The target was a cupin domain protein from Rhizobium, with this sequence: MKSVVGMLGLFALSISSAQAQSQVVVTPVTKADVTVSGQPIALPTDNPEVTVSVYEIPPGAKLSQHRHQYPRYGYVLSGKLRVTNMDTGSVTDLGVGGFIVEALGQWHYGENPGTEALKLLVIDQAPKGVVNMEPKK
The binder was a nanobody, numbered straight along its chain, and the starting design read: EVQLVESGGGLVQAGESLRLSCAASGSTIRGYTVGWYRQPPGKQREGVAAIIGDEFLSYAESVKGRFAISKANAKNTVYLQMNSLRPEDTAVYYCKVVGLLGDYWGQGTQVTVSS

A model of the two together, with the target as the first chain:
Amino acid sequence: MKSVVGMLGLFALSISSAQAQSQVVVTPVTKADVTVSGQPIALPTDNPEVTVSVYEIPPGAKLSQHRHQYPRYGYVLSGKLRVTNMDTGSVTDLGVGGFIVEALGQWHYGENPGTEALKLLVIDQAPKGVVNMEPKK
Amino acid sequence: EVQLVESGGGLVQAGESLRLSCAASGSTIRGYTVGWYRQPPGKQREGVAAIIGDEFLSYAESVKGRFAISKANAKNTVYLQMNSLRPEDTAVYYCKVVGLLGDYWGQGTQVTVSS
Repeated sequence: MKSVVGMLGLFALSISSAQAQSQVVVTPVTKADVTVSGQPIALPTDNPEVTVSVYEIPPGAKLSQHRHQYPRYGYVLSGKLRVTNMDTGSVTDLGVGGFIVEALGQWHYGENPGTEALKLLVIDQAPKGVVNMEPKK
Repeated sequence: EVQLVESGGGLVQAGESLRLSCAASGSTIRGYTVGWYRQPPGKQREGVAAIIGDEFLSYAESVKGRFAISKANAKNTVYLQMNSLRPEDTAVYYCKVVGLLGDYWGQGTQVTVSS
């Protein structure tokens, strides 16, 4: 009897492959406990609301300076995103599939440095009724 | 499923104004990126103005200072105020609402600016 047979119940090396069924595939995108500028993530404490939006930013366009007091996340669906943090001087470039945990309370702006439209999924976690964007004068 | 209907186009003389409207139905446009595009005769469609996520405005350089985009969420309607119109503003104007998996377009309204 070979090493082989007794292995109806064993499994070291081969290939339990015929019983391999289709499986859920999990592809990590990101994991973070800080914002892009290294701040702790601070979630709203009362009446939280999740808002999901899709931004489309024309080629070469720059958005006006602003800040968020509550968490905002971005995911690049297509195109290129550049975020400039005016308080730290940092520049973050993201392509398709890039994810950003936006800075809290720091002045910044986004732009599309590419030649194609930028499509961006935007997720806010803020108290109900709060506008999570303060424009700079 | 979102339906967009533009109105307010027409024939005007250079220097005059028009206001375009885009009535949306089937879903709210609150929080969505919306915009106006135009297709001049014999040219490709080009962006004119957008409201990005109810937060930012973007204008084509050729229309800055003359055109103003706005959105009335309570009326589910997008507007384009076009002032100081020029012959080169002649085009079919389209409203767009940006969706996650695809965009929604209106059928267009003709704007013709005579000299």
Nothing here was measured in a laboratory: the structures were computed, and each effect was called from how a structure prediction model scored the interface.

The first variant carried three mutations, F56I, S58Y and L100K. In the starting design, which was also the first working design, F56 sat in CDR2 against the target's Y55, L63 and H66. S58, also in CDR2, only grazed the target's P58. L100, in CDR3, rested on the target's V54 and L77. F56I with S58Y and L100K — predicted call: much worse. The working design stayed as it was. The model gave no dependable placement for the new side chains, so their contacts cannot be read. One likely contributor was L100K, which put a charged side chain where a greasy one had met V54 and L77, but with three changes made together the blame cannot be divided.

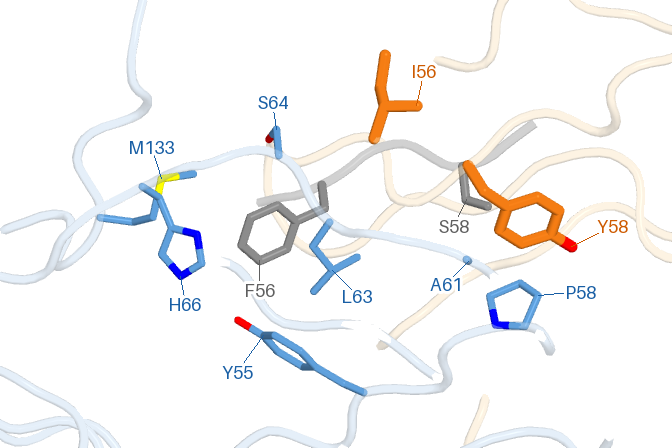
The S58Y and F56I mutations laid onto the earlier design's pose, with old side chains in gray, new ones in orange, and target residues Y55, P58, A61, L63, S64, H66 and M133 in blue. Here and below, any dashes link polar atoms that lie close in one sampled model; the description keeps to bonds found in a majority of the models.

The next variant changed one residue of the same working design, L100R. This was again the CDR3 leucine lying against the target's V54 and L77. Variant L100R, scored against the target: a predicted loss in affinity, plain but not extreme. The working design was kept. R100 made no lasting contact with the target. Because the mutation stood alone, the loss belongs to it, and the probable reason is that a charged side chain gains little beside nonpolar valine and leucine while giving up the contact that leucine had made.

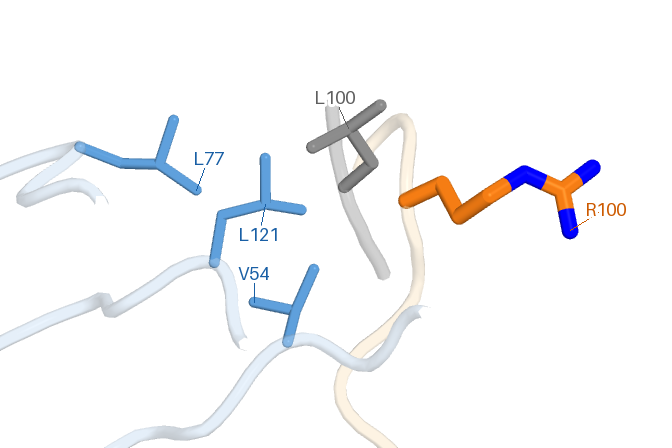
The L100R mutation, with target residues V54, L77 and L121 drawn.

Then came F56M together with G99Y. F56 was the CDR2 aromatic in contact with the target's Y55, L63 and H66. G99, in CDR3, used its own backbone to hydrogen-bond with the target's K119. It seems from the predictions that the F56M, G99Y variant would bind the target far less strongly than the working design, which therefore stood. No reliable pose came out for either new side chain. Methionine is greasy but not aromatic, so it may have been a poorer partner for Y55 and H66. The tyrosine at 99 was just as much a suspect, and the pair was not separated.

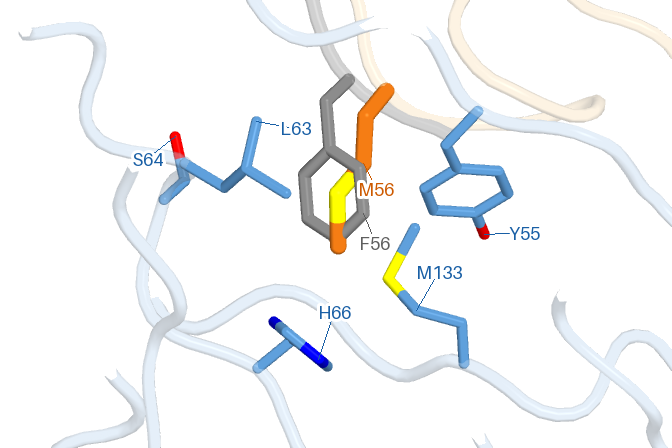
The F56M mutation, with target residues Y55, L63, S64, H66 and M133 drawn.

The following variant paired two CDR3 mutations, V98L and G102P. V98 lay against the target's E56 and K119, while G102 came only marginally near K119. Given V98L and G102P, the model would expect binding that is greatly diminished, and the working design was not replaced. Neither new residue was placed with confidence. Leucine is only slightly larger than valine and equally nonpolar, whereas proline restricts the backbone that carries it, so the proline may have disturbed the loop. That remained a guess while the two were tested together.

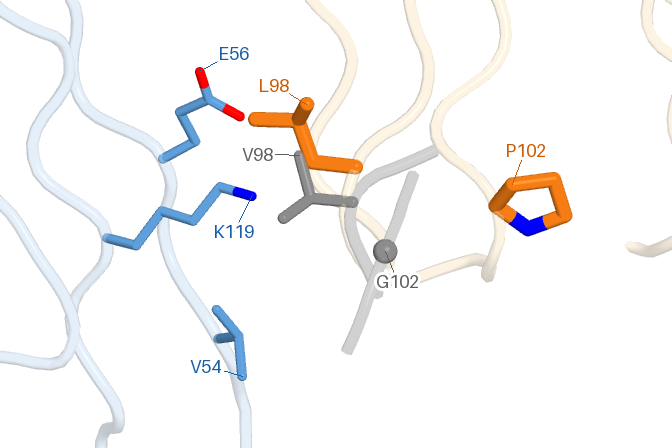
The V98L and G102P mutations, with target residues V54, E56 and K119 drawn.

Next, L100F was combined with D103S. L100 still rested on the target's V54 and L77. D103, near the end of CDR3, formed a salt bridge with the target's K119, although it also sat close to E56, which carries the same negative charge. With L100F and D103S, the predicted association of this binder with the target seems to deteriorate badly, so the working design carried on unchanged. The new side chains had no trustworthy positions. Serine is uncharged and could not have kept the salt bridge to K119, which offers one plausible reason. The larger ring at 100 may have mattered too.

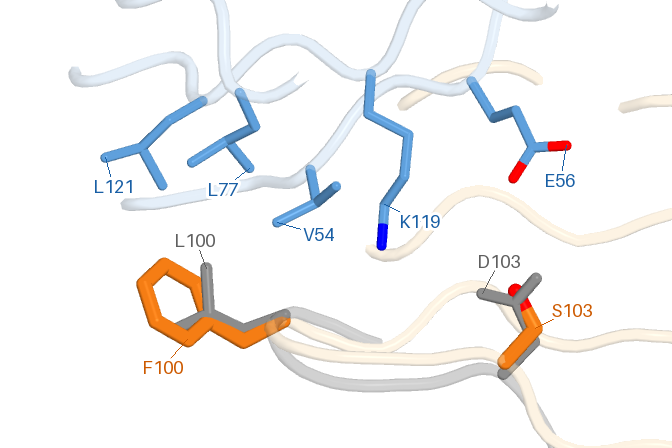
The L100F and D103S mutations, with target residues V54, E56, L77, K119 and L121 drawn.

The single mutation S58W returned to CDR2, where S58 had only a marginal contact with the target's P58. For the S58W variant, the interface with the target is predicted to bind better. It became the new working design. W58 now lay firmly against P58. The likely reason is size and character: a broad aromatic side chain can cover a proline that a small polar serine hardly reaches. Only one residue had changed, so the gain can be assigned to it.

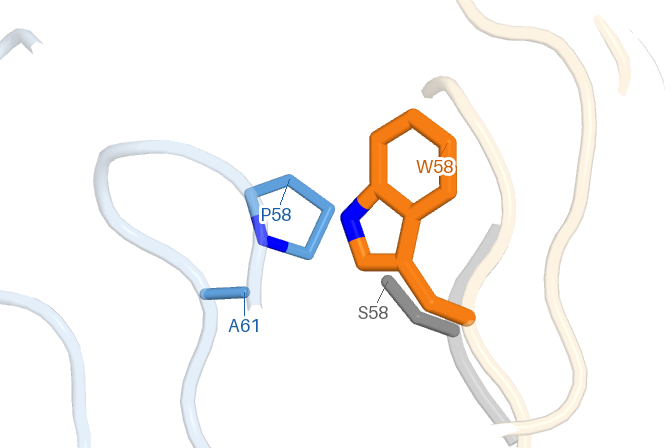
The S58W mutation, with target residues P58 and A61 drawn.

On this tryptophan-bearing design, three mutations were made at once: G31L, I52M and G53I. G31, in CDR1, was marginally close to the target's S53. I52, in CDR2, touched Y55 and I57, and its neighbor G53 came only lightly near Y55. G31L with I52M and G53I — predicted call: worse. The design with W58 stayed in place. Yet the contacts had mostly grown. L31 reached T51, M52 kept Y55 and I57 and added L63, and I53 settled against Y55. The one listed loss was the contact between the binder's T33 and the target's E56. The contact list does not explain the result, and it is a useful warning that more touching surface need not mean a better predicted interface.

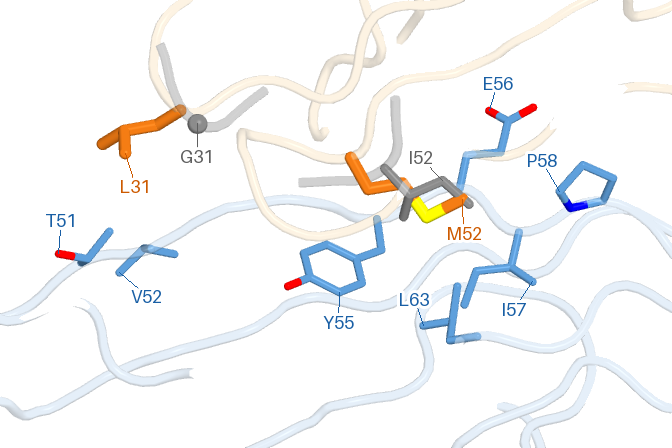
The I52M and G31L mutations, with target residues T51, V52, Y55, E56, I57, P58 and L63 drawn.

G102P was then tried alone. In the current working design, G102 had no lasting contact with the target. Variant G102P, scored against the target: a large predicted loss in affinity. The mutation was not carried forward. P102 touched nothing on the target either, and the binder's F56 even picked up a contact with M133. Since the direct contacts do not account for the drop, the likelier cause is internal: proline limits the shapes a backbone can take, and this loop holds several residues that do meet the target. The result also makes the proline a stronger suspect in the earlier pairing with V98L.

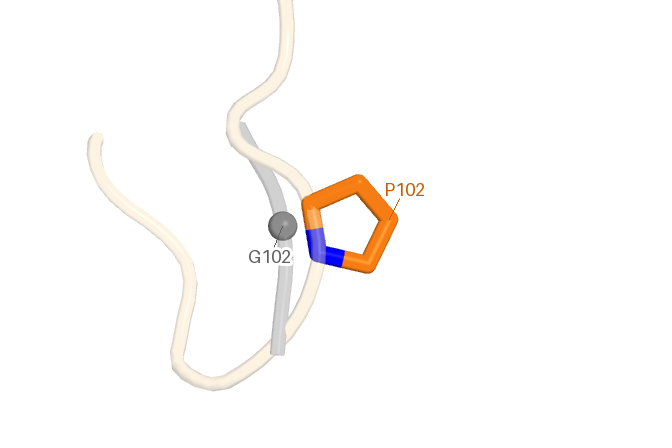
The G102P mutation, with no target residue close enough to be drawn.

The next variant joined R30S in CDR1 to G53A in CDR2. R30 had no lasting contact with the target, and G53 only skimmed the target's Y55. It seems that the R30S, G53A variant is predicted to bind the target more strongly than the previous working design, and it took that place. S30 still met nothing on the target, while A53 now rested against Y55. Two contacts disappeared, T33 with E56 and I52 with I57. A small methyl group filling space beside the tyrosine is a reasonable explanation, but R30S was present as well, so the credit stays shared.

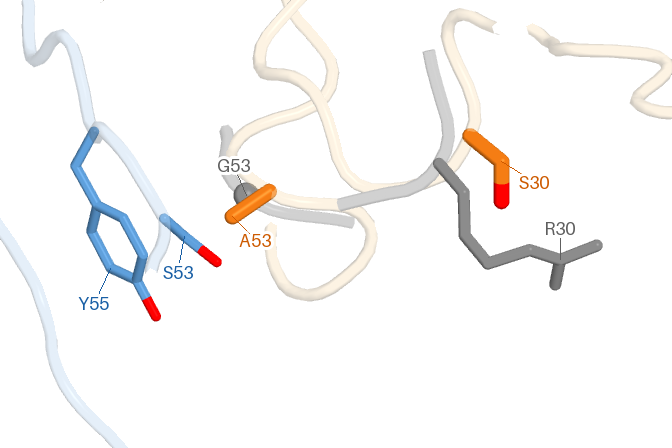
The G53A and R30S mutations, with target residues S53 and Y55 drawn.

Two CDR3 positions changed next, in G99T and D103I. G99 supplied the backbone hydrogen bond to the target's K119, and D103 the salt bridge to that same lysine. Given G99T and D103I, the model would expect binding that is greatly diminished, so both mutations were dropped. Neither new residue had a dependable pose. Isoleucine carries no charge and cannot pair with K119 as aspartate did, a probable part of the loss, though G99T was never separated from it.

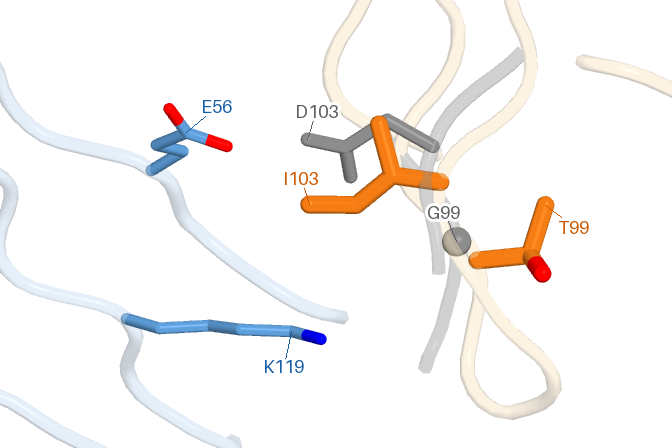
The D103I and G99T mutations, with target residues E56 and K119 drawn.

V98A and L100K followed. In the working design V98 lay against the target's V54 and E56, and L100 against V54. With V98A and L100K, the predicted association of this binder with the target seems to deteriorate markedly. The working design was retained. A98 kept E56 but lost V54, and K100 was left with only a faint contact to V54. Some contacts appeared elsewhere: T33 gained a side-chain hydrogen bond to the backbone of E56 and touched that residue, and I52 regained I57. These did not rescue the prediction. The likely weakness was the reduced nonpolar cover over V54, to which both mutations could have contributed.

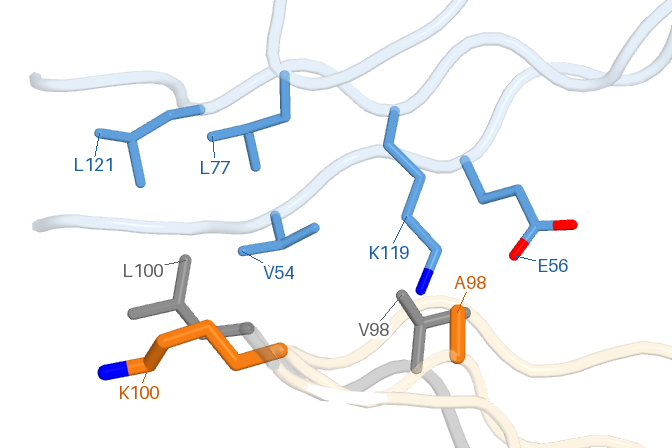
The L100K and V98A mutations, with target residues V54, E56, L77, K119 and L121 drawn.

The next pair was F56N and K96Y. F56 still held its CDR2 place against the target's Y55, L63 and H66. K96, in CDR3, made a salt bridge with the target's E56. For the F56N, K96Y variant, the interface with the target is predicted to bind much worse, and the working design did not move. The model could not settle the new side chains. Asparagine is small and polar, a poor substitute for an aromatic ring beside L63, and tyrosine lacks the positive charge that had answered E56. Either change could have done harm.

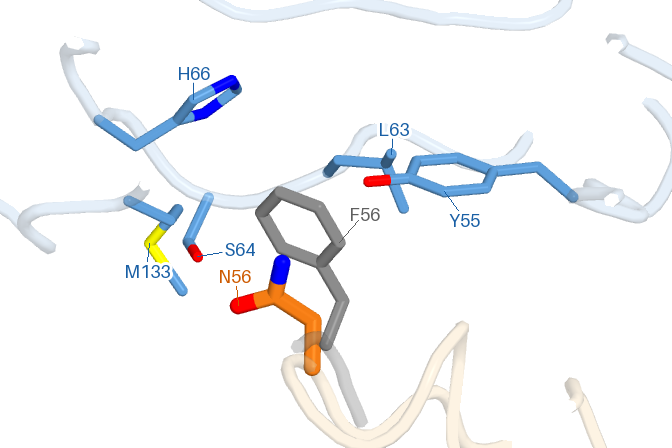
The F56N mutation laid onto the earlier design's pose, with target residues Y55, L63, S64, H66 and M133 drawn.

T33S and I52V made a gentler-looking pair. T33, in CDR1, used its side chain to hydrogen-bond with the backbone of the target's V54, and I52 rested on Y55. T33S with I52V — predicted call: much worse. Neither mutation was kept. The surprise is that S33 still made the bond to V54 and V52 still touched Y55, so the listed contacts do not explain the size of the drop. Each new side chain is slightly smaller than the old one, and a looser fit is possible, but the evidence goes no further.

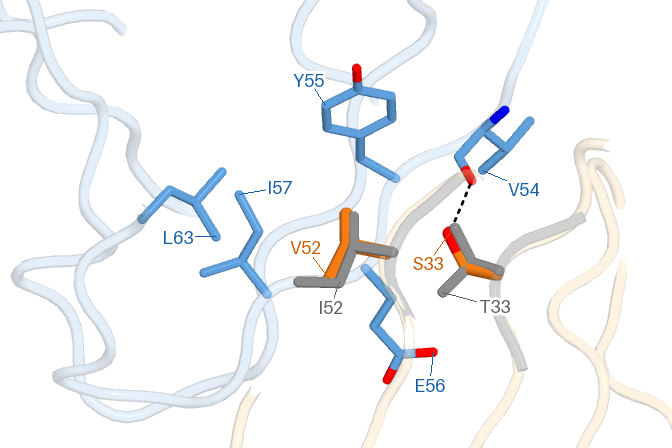
The I52V and T33S mutations, with target residues V54, Y55, E56, I57 and L63 drawn.

Then three residues without lasting target contacts were changed together: I29L and Y32K in CDR1, and G102R in CDR3. Variant I29L, Y32K, G102R, scored against the target: a predicted gain in affinity. It became the new working design. None of the three new side chains made a lasting contact either, so the interface offers no explanation, and the gain cannot be pinned on any one of them. Arginine was at least accepted in this company at 102, where proline alone had been costly.

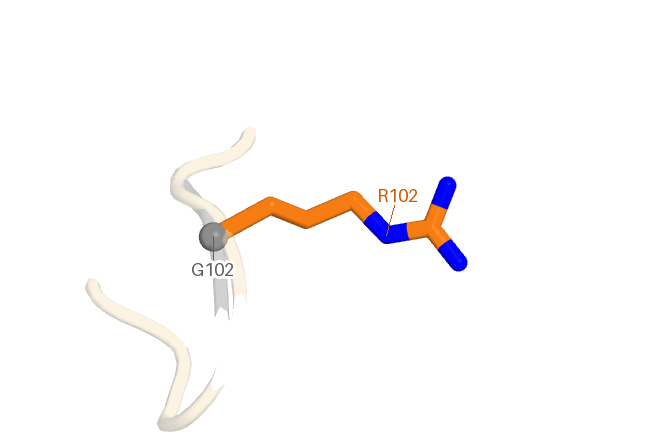
The G102R mutation, with no target residue close enough to be drawn.

On that design, E55K, G99D and L100I were tested together. E55, in CDR2, was a busy residue: it hydrogen-bonded to the target's Y55, formed a salt bridge with R72 and touched M133, despite lying near the like-charged D124. G99 made its backbone bond to K119, and L100 rested on V54. It seems that the E55K, G99D, L100I variant is predicted to bind the target far less strongly than the working design, which was kept. D99 preserved the backbone bond and I100 preserved the contact with V54. K55 kept M133 and formed a salt bridge with D124, but it now sat near R72 with the same positive charge and had lost the bond to Y55. That exchange is the most visible likely cause, though not an isolated one.

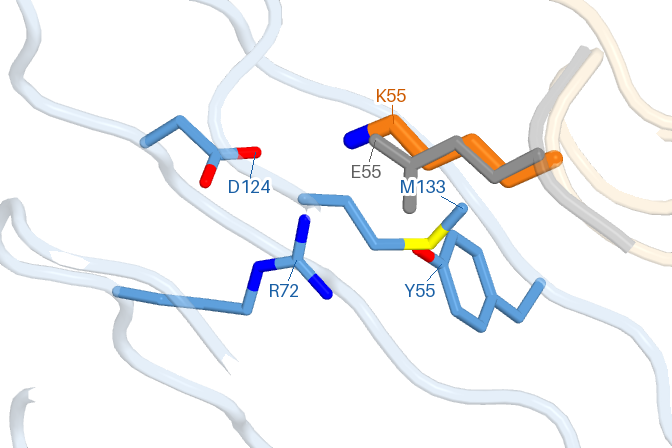
The E55K mutation, with target residues Y55, R72, D124 and M133 drawn.

E55R then tested that position by itself, starting from the same glutamate and its contacts with Y55, R72 and M133. Given E55R, the model would expect binding that is diminished, by a plain rather than a large margin. The working design held. R55 lay against V131 and M133, but the hydrogen bond to Y55 and the salt bridge to R72 were gone. The likely reason is charge: a positive side chain cannot pair with the target's arginine as glutamate can.

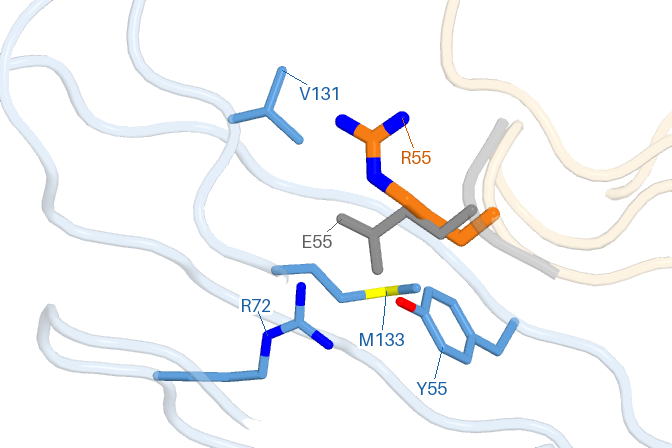
The E55R mutation, with target residues Y55, R72, V131 and M133 drawn.

The next variant put tyrosine at two positions, F56Y and D103Y. F56 met Y55, L63 and H66 on the target, and D103 held the salt bridge to K119 while lying near E56. With F56Y and D103Y, the predicted association of this binder with the target seems to deteriorate severely, and the working design remained. Y56 kept all of the phenylalanine's contacts, added M133 and hydrogen-bonded to H66. Y103 touched E56 and hydrogen-bonded to it, and L100 gained a backbone hydrogen bond to K119. What vanished was the salt bridge between D103 and K119, a likely contributor, since tyrosine normally carries no charge to replace it.

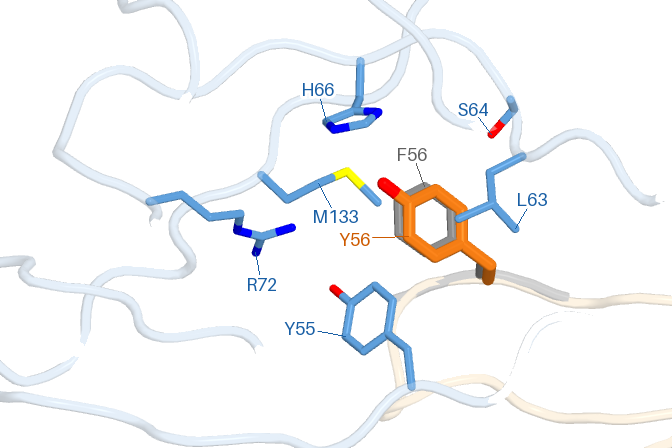
The F56Y mutation, with target residues Y55, L63, S64, H66, R72 and M133 drawn.

W58A removed the tryptophan that had been lying against the target's P58. For the W58A variant, the interface with the target is predicted to bind worse, and W58 was kept. A58 made no lasting contact. Alanine is probably too small to cover the proline, which agrees with the earlier gain from S58W. This position was therefore tested alone in both directions, with consistent predictions.

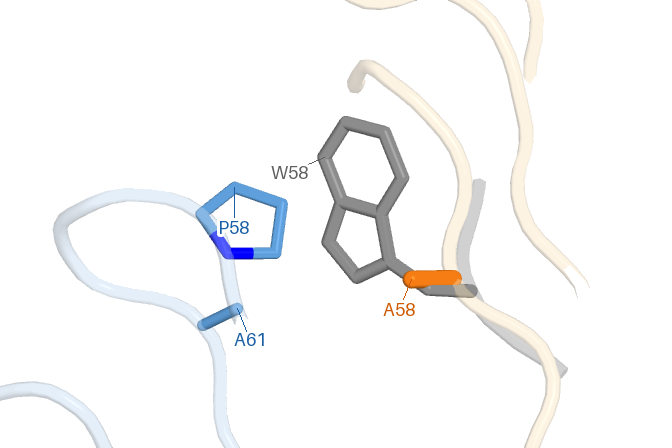
The W58A mutation, with target residues P58 and A61 drawn.

The best design overall was thus the one carrying I29L, R30S, Y32K, G53A, S58W and G102R, predicted to be far better than the starting design: EVQLVESGGGLVQAGESLRLSCAASGSTLSGKTVGWYRQPPGKQREGVAAIIADEFLWYAESVKGRFAISKANAKNTVYLQMNSLRPEDTAVYYCKVVGLLRDYWGQGTQVTVSS

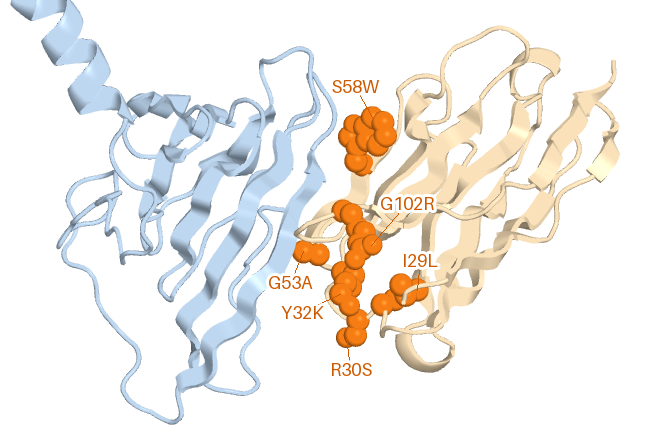
The whole final complex, with the target in pale blue, the binder in pale orange, and the side chains that differ from the start shown as orange spheres.

Taken together, the predictions favor a binder that meets this target with a nonpolar and aromatic CDR2 and a CDR3 of well-matched charges. The clearest lesson is at 58, where a large aromatic side chain over the target's P58 was favored and both serine and alanine were weaker. At 55 the predictions favor a negative side chain that can pair with R72 and bond to Y55; arginine alone was worse, and lysine fared badly in company. At 100 they favor leucine against V54, and arginine alone was worse. Lysine, phenylalanine and isoleucine there also failed, but always alongside other mutations.

Other lessons are less certain. Phenylalanine at 56 was never bettered by isoleucine, methionine, asparagine or tyrosine, though none was tried alone. D103 is best kept for its charge pairing with K119, and K96 for its pairing with E56, again on evidence from combined mutations. G99, V98, T33 and I52 also look worth keeping, with the same caution. A small alanine at 53 was accepted alongside R30S, whereas isoleucine appeared in a losing trio. Proline at 102 is the plainest thing to avoid. Finally, the gain from I29L, Y32K and G102R shows that residues away from the contact surface can matter to the prediction, even when the contacts cannot say why.